Reading a minibinder interface through its mutations

How can a small helical protein grip a surface where aromatic rings sit among charged side chains and exposed backbone? Rings call for close nonpolar contact, while polar groups give up their water at a cost unless a partner meets them at a suitable distance and angle. That is the problem posed by our target, a gamma-glutamylcyclotransferase family protein from Seleniivibrio. Every structure and binding effect described here is computed, not measured.

The target sequence: MKKIFVYGSLMSGLDTDGNMNGAKLVHADCRTLHKYAMYIYEDYPFIFEGRSNYQIKGELYEVPADVLKHLDAYEGDFYFRKLAEIECGEETVSAFVYFGRGHFFGMKEVKGGDYRAFRGKDGN

The starting binder, 81 residues long: MSRSDQILKKMAKAFLRNPEAFERFIREAIKEVLVDELGYTKEEVDKMSFEELVELMKKAESYGEFMFLLSGLKKAMEKLQ

Modelled complex:
């Protein structure tokens, strides 16, 4: 089992395609220890290390190796996976996070780094 | 289809419908990289010609990744025509 932090459409209630099937939700109210920036193209968010604006809000999961392989293939060429420190309540743990690859700074910023709140404001 | 492929396809459709938006996307993406990686100010890059922007972009660490995106986007746009 590997730890993964998700901040976009893979979060609980948003994963309509079942890409997280076989994953175990560990903590639903987490944030990155360090600050990043979140940008969005339509409903596809990216976080970037190049700007330290806010902590990114999201959820912590444990995933078996086969689910992690699926997620790597699903995210594709515009994302890469690396370890980051995640705050979950009073604990800080290392977890994998998918960061955006490249610089698409012409995209809209999701100020505050809270994709779920952003989705809720725009509704569906 | 991967998430990255979905993004490329949606971008390709949008830019085929609005070629001026595609040109602006290219200009603004380069300007942001020059500011972030090469130390230019926003005011400086806003005064540059497209040719100046492109020549300076070749010096950026992100140049290869940007060209990779453009190649994929151009290919997706051609496939939709």
């Amino acid at each position: 089992m590997k730890k993964i932090f998700v901040y976009g459409s893979l979060m609980s209630g948003l994963d309509t395609d079942g890409n997280m099937n076989g994953a175990k939700l560990v903590h639903a109210d987490c944030r990155t220890l360090h600050k990043y920036a979140m940008y969005i193209y339509e409903d596809y968010p990216f976080i970037f290390e190049g700007r330290s604006n806010y902590q990114i809000k999201g959820e912590l999961y444990e995933v078996p190796a086969d689910v992690l392989k699926h997620l790597d293939a699903y995210e594709g060429d515009f994302y890469f996976r690396k370890l980051a420190e995640i705050e979950c309540g009073e604990e800080t743990v290392s977890a994998f996070v998918y960061f955006g690859r490249g610089h698409f700074f012409g995209m809209k910023e999701v100020k505050g780094g809270d994709y779920r709140a952003f989705r809720g404001k725009d509704g569906n | 289809m991967s998430r990255s492929d979905q993004i490329l396809k949606k971008m390709a459709k949008a830019f085929l419908r609005n070629p001026e938006a595609f040109e602006r996307f290219i200009r603004e993406a380069i300007k942001e990289v020059l500011v972030d990686e090469l130390g230019y100010t926003k005011e400086e890059v806003d005064k540059m010609s497209f040719e100046e922007l492109v020549e300076l972009m070749k010096k950026a660490e992100s140049y290869g990744e940007f060209m990779f995106l453009l190649s994929g986007l151009k290919k997706a746009m051609e496939k939709l025509q």

Each step mutates the template, meaning the best design so far. Target residues are marked as such, and all others belong to the binder.

Step 1 is R3V/S4N/L8I/F68Y. In helix 1, R3 forms a salt bridge with target E75, hydrogen bonds to target S9 and lies against target Y44, Y74 and Y79. S4 hydrogen bonds to the target backbone, and L8 touches target F78. F68, in helix 5, rests on target D77. Do these mutations undermine what the template already does well?

Result: Yes, they undermine predicted binding. The binder adopts a different pose, in which none of the new residues keeps a stable target contact. Losing the polar bonds of R3 and S4 is a plausible cause, but the mutations cannot be judged separately.

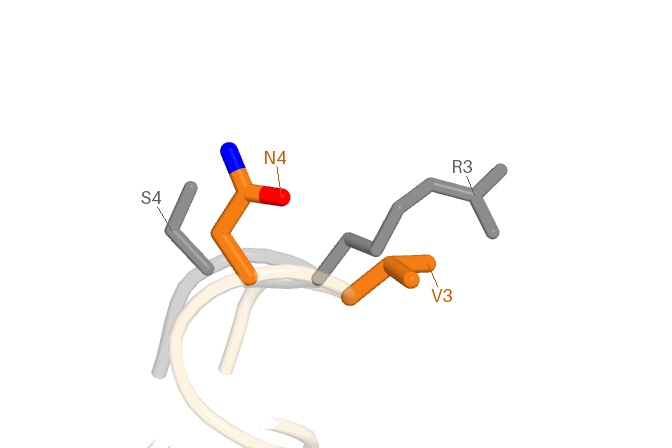
R3V and S4N with the old binder laid onto the new pose, old side chains gray and new ones orange; target residues, blue in other close-ups, are too distant to draw. Dashes in these pictures mark polar contacts in a single prediction; the discussion ignores those that don't recur across predictions.

Step 2 is R3W alone. It puts a large neutral ring system where arginine lies among the target tyrosines and pairs with target E75. Is this variant worse at binding than the template?

Result: Yes, it is predicted to be worse, and its placement on the target becomes uncertain. Aromatic neighbors apparently do not make this a site for tryptophan, which lacks arginine's charge and flexible reach.

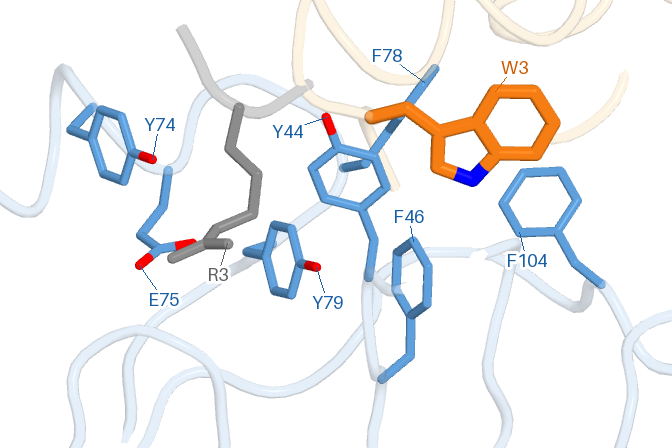
R3W laid onto the earlier pose, with target Y44, Y74, E75 and Y79.

Step 3 is F25V, which shrinks a helix 2 residue that has no consistent contact with the target. Would this make a stronger or a weaker candidate?

Result: Much weaker, the prediction suggests, with no reliable binding mode. Direct contacts do not explain this. The phenylalanine may support the binder's own fold, whereas valine fills less space and is less comfortable in a helix.

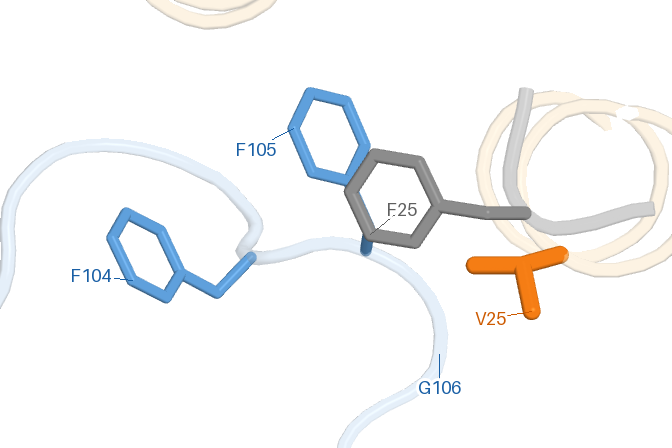
F25V with target F104, F105 and G106.

Step 4 is R3W/I7V/E32F/D36M. R3 pairs with target E75, and I7 nestles against target Y44, F46 and F78. In helix 2, E32 touches target F105 and bonds to the backbone of target G106, while D36 forms a salt bridge with target R51. How would these mutations change the interaction?

Result: They are predicted to weaken it greatly, leaving no trustworthy pose. R3W is already unfavorable alone, and the larger loss suggests that the others add damage, perhaps by removing polar bonds from helix 2.

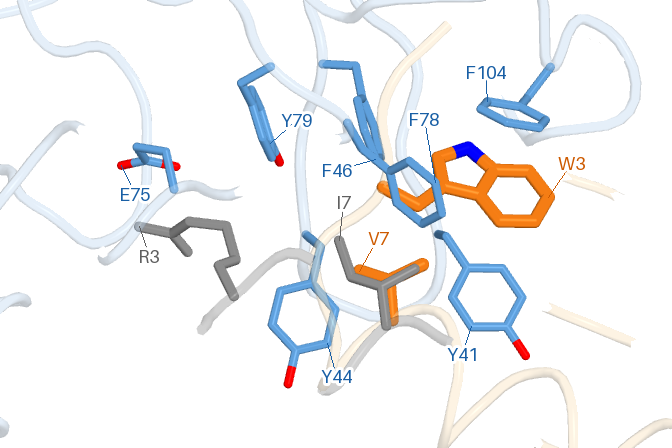
R3W and I7V laid onto the earlier pose, with target Y44, F46, E75 and F78.

Step 5 is K10F. This helix 1 lysine makes a salt bridge with target E42 and lies along target Y44, hydrogen bonding to it too. Is phenylalanine here a good idea or a bad idea for binding?

Result: A bad idea; predicted binding drops, and the docking becomes uncertain. A ring could in principle stack on the tyrosine, but it cannot replace either polar bond, which probably explains the loss.

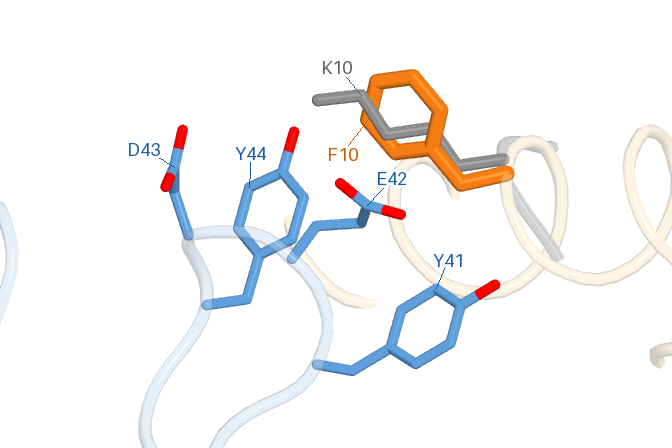
K10F with target Y41, E42, D43 and Y44.

Step 6 is S4L. Near the start of helix 1, S4 fits against target G76 and F78 and hydrogen bonds to the backbone of target E75, D77 and F78. Is this variant a poorer binder than the template?

Result: Yes, a far poorer one in the prediction, with no well-defined placement. Leucine has no hydroxyl to offer the target backbone and is probably too bulky for so close an approach.

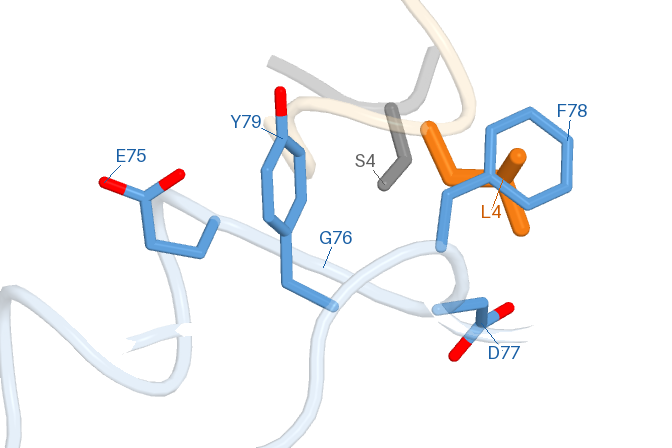
S4L laid onto the earlier pose, with target E75, G76, D77 and F78.

Step 7 is Q6R/E32A/D36E/E65S. Q6, in helix 1, hydrogen bonds to target Y44. E32 meets target F105 and G106, D36 pairs with target R51, and E65, in helix 5, rests against target R101 and G102. Does this set undermine the template's hold?

Result: Yes, the modelled hold is weaker. R6 finds a salt bridge with target D17 instead, and E36 keeps the one with target R51. However, A32 loses its contacts, S65 only grazes its partners, and V33 leaves target H103. The new ion pair seems not to repay a looser grip on this target loop.

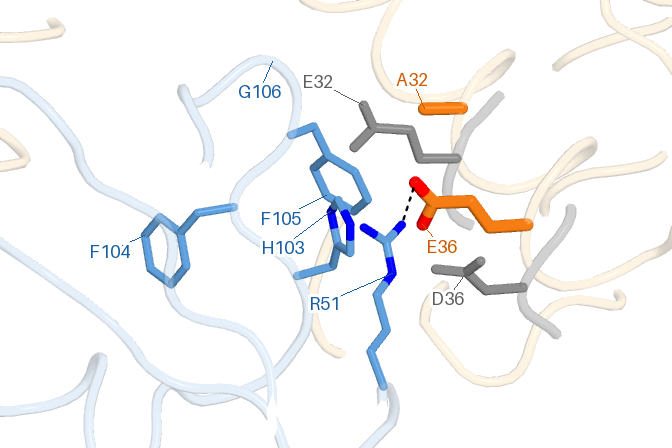
D36E and E32A with target R51, H103, F105 and G106.

Step 8 is I7Y/E32K/D36E/E37G. I7 sits among target Y44, F46 and F78. E32 contacts target F105 and G106, D36 pairs with target R51, and E37 just brushes target H103. Is this variant worse at binding than the template?

Result: Yes, it is computed to be far worse, and no dependable pose emerges. Tyrosine may crowd the aromatic cluster, lysine reverses a charge, and glycine may loosen helix 2. Any of these could contribute.

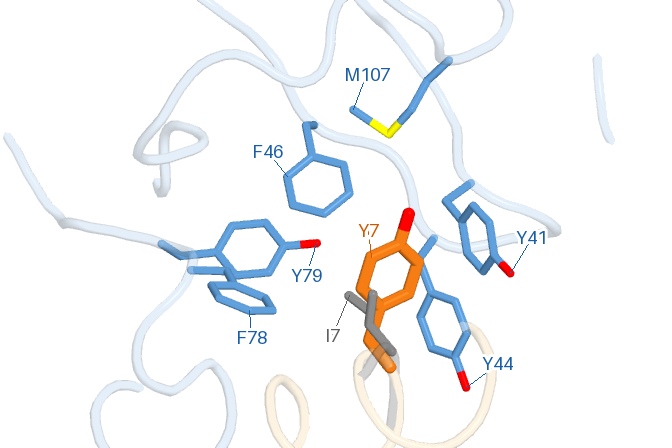
I7Y laid onto the earlier pose, with target Y41, Y44, F46 and F78.

Step 9 is M1F, at the binder's N-terminus, where methionine only skims target Y74. Would this be a stronger or a weaker candidate?

Result: Stronger, according to the prediction, so M1F enters the template. F1 itself makes no lasting target contact. Elsewhere, Q6 now rests against target Y44, F25 against target F105 and D36 against target H103. The binder may settle a little differently, though the contacts do not show why.

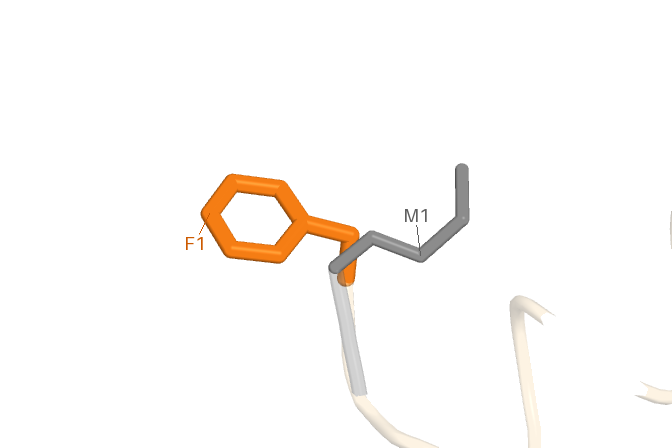
M1F, with no target residue near enough to draw.

Step 10 is S4T/Q6E/L8F/E37D. S4 bonds to the target backbone, Q6 engages target Y44, L8 touches target F78, and E37 lightly meets target H103. Good idea or bad idea for binding?

Result: Bad idea; predicted binding falls sharply, and the pose is unresolved. Threonine keeps a hydroxyl, but its extra methyl group may not fit. That would agree with S4L, although the new charge at position 6 or the ring at position 8 could also be responsible.

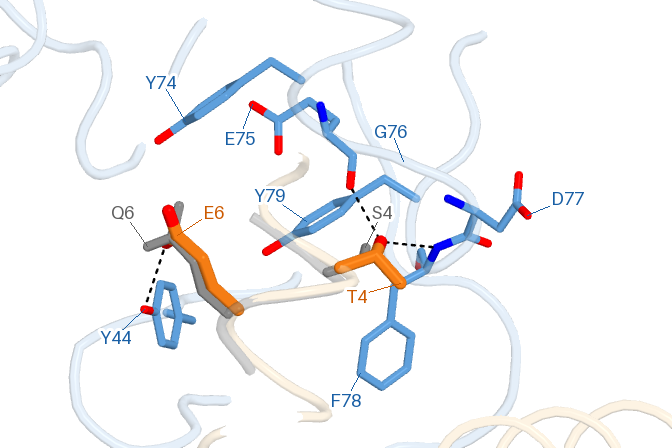
S4T and Q6E with target Y44, E75, D77 and F78.

Step 11 is R3K/E32S/E37D/S62N. R3 bonds to target S9 and E75. In this template, E32 touches target F104 and bonds to target G106, E37 grazes target H103, and S62, in helix 5, lies against target F105. Is this variant a poorer binder?

Result: Yes, it is expected to be much poorer. K3 keeps the salt bridge and tyrosine contacts but misses target S9. S32 and N62 make only glancing contact, and D37 has no steady partner. Q6 and D36 also lose their packing against target Y44 and H103, respectively. Several small losses may be adding up.

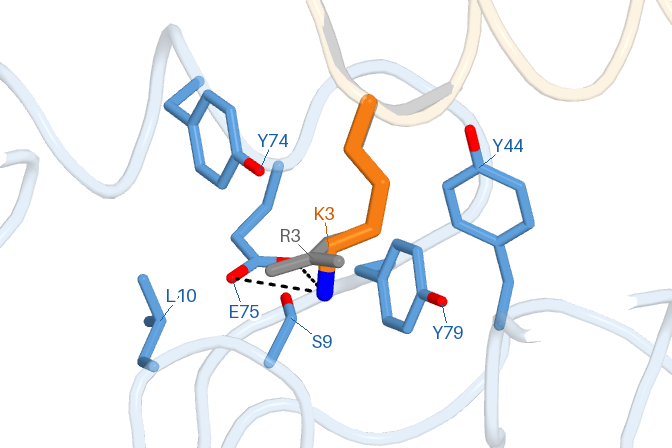
R3K with target S9, Y44, Y74, E75 and Y79.

Step 12 is F66I. This helix 5 phenylalanine rests against target F105, and its replacement is also hydrophobic. Is the variant a poorer binder than the template?

Result: Yes, its predicted binding is far poorer. I66 merely brushes target H103, and S62 and L69 both lose target F105, although E65 gains a salt bridge with target R101. The broad ring of F66 probably organizes a seat for target F105 that branched isoleucine cannot reproduce.

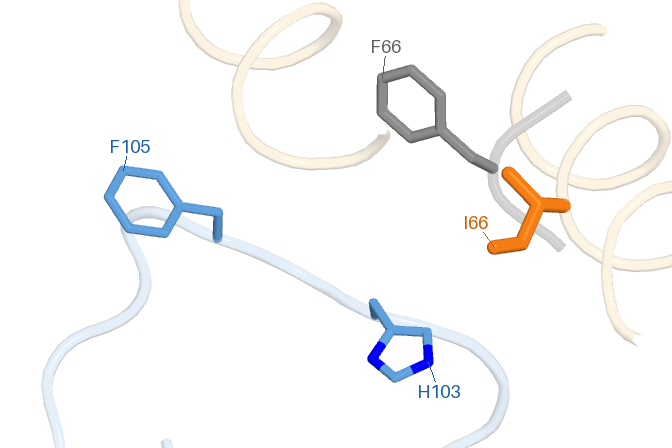
F66I with target H103 and F105.

Step 13 is F1M/F15Y/E32S/K79E. F1, F15 in helix 1 and K79 in helix 5 have no persistent target contacts. E32 touches target F104 and bonds to the backbone of target G106. Does this set undermine what the template does well?

Result: No, it builds on it. Predicted binding improves, and this becomes the template, with methionine restored at position 1, just skimming target Y74. S32 preserves the glutamate's contacts, D36 now reaches target F104, and E37 settles against target H103, while F25 leaves target F105. Y15 and E79 stay out of steady contact. A shorter residue 32 may let helix 2 approach more closely, but E32S also appears in the unfavorable step 11, so it cannot take the credit alone.

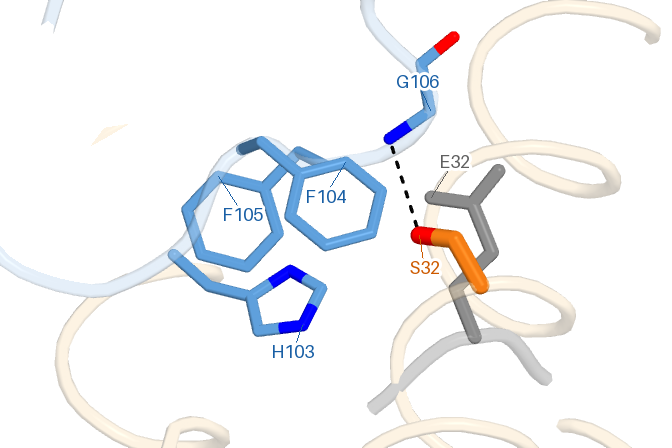
E32S with target H103, F104, F105 and G106.

Step 14 is S2T/Q6K/S32D/G72A. S2, just before helix 1, touches target Y74. Q6 engages target Y44, S32 meets target F104 and G106, and G72, in helix 5, has no regular target partner. Is this variant worse at binding than the template?

Result: Yes, far worse as modelled. T2 shifts to target G76, and K6 trades target Y44 for a salt bridge with target D17, echoing step 7. D32 keeps its backbone bond, but both it and D36 lose target F104, and I7 loses target Y41. A72 gains no contact. Reduced packing against the target's rings is a likely cause.

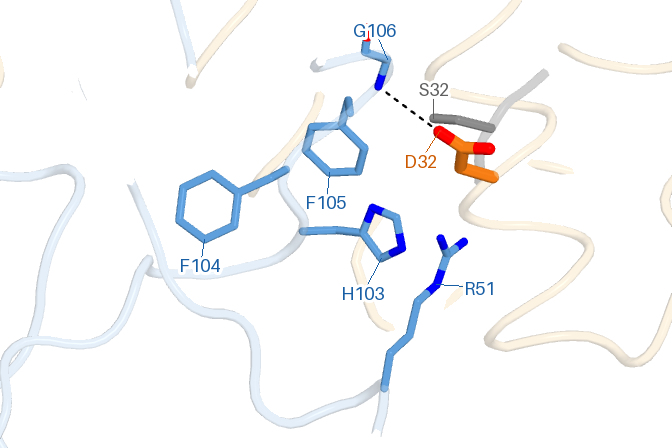
S32D with target R51, H103, F104 and G106.

Step 15 is Y15F/A29S/S32E/D36E. Y15 has no stable target contact. Along helix 2, A29 touches target F105, S32 meets target F104 and G106, and D36 engages target R51, H103 and F104. Would this be a stronger or a weaker candidate?

Result: Much weaker, it seems from the prediction. F15 stays off the interface and S29 still touches target F105, but E32 only grazes the loop. E36 keeps target R51 and F104 while losing target H103. E37 also leaves that histidine, and target F105 gains F25 but loses S62. The longer side chains at 32 and 36 may together hold the loop away, though neither is tested alone.

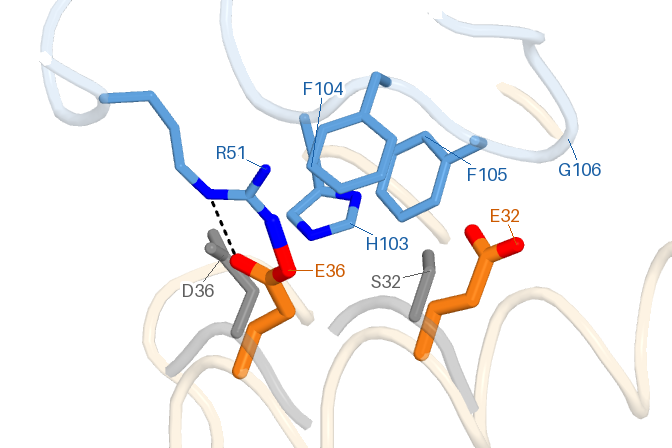
D36E and S32E with target R51, H103, F104 and G106.

Step 16 is E23K, a charge reversal at a helix 2 position with no sustained target contact. How would it change the interaction?

Result: It likely wouldn't. Predicted binding is about the same, and the template is retained. K23 also finds no target partner, so its charge probably matters little to the interface.

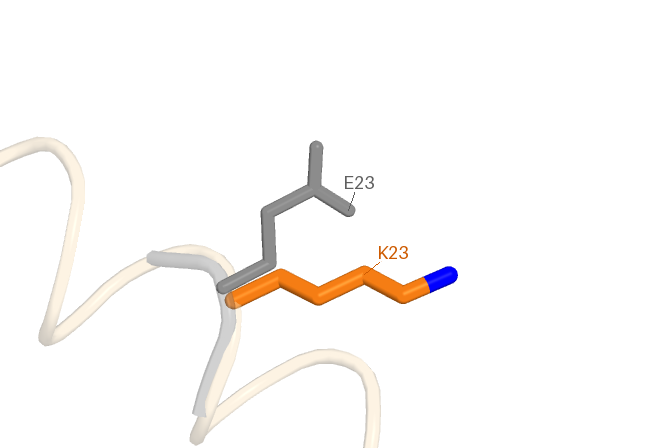
E23K, with no target residue near enough to draw.

The best design overall comes from step 13. It differs from the start by F15Y/E32S/K79E, is predicted to bind far better, and has a confidently modelled interface.

Its sequence: MSRSDQILKKMAKAYLRNPEAFERFIREAIKSVLVDELGYTKEEVDKMSFEELVELMKKAESYGEFMFLLSGLKKAMEELQ

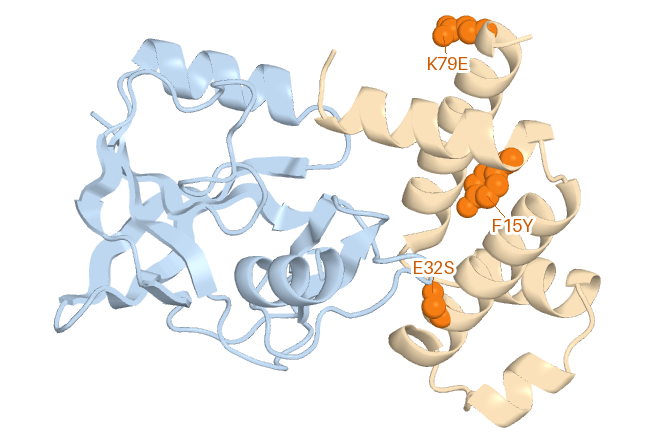
The whole final complex, with the target pale blue, the binder pale orange and the side chains that differ from the start as orange spheres.

What, then, does this target want? On helix 1, the predictions favor arginine at 3 to reach target S9 and E75 among the tyrosines, a small serine at 4 to bond to the target backbone, and lysine at 10 for target E42 and Y44. Single mutations support each of these. Evidence from combined mutations also favors neutral glutamine at 6 and aliphatic I7 and L8 against the target's aromatic cluster.

Around the target loop from H103 to G106, the predictions favor phenylalanine at 66, with A29, V33, S62 and L69 helping to enclose target F105. Short polar residues complete the best arrangement: serine at 32 for the target backbone and aspartate at 36 for target R51 and H103, although neither preference is isolated. F25 is worth keeping even without a steady target contact.

The predictions argue against replacing the polar anchors of helix 1 with hydrophobic bulk, removing the rings at 25 or 66, and accepting a new salt bridge at the expense of close packing on the target's aromatic residues.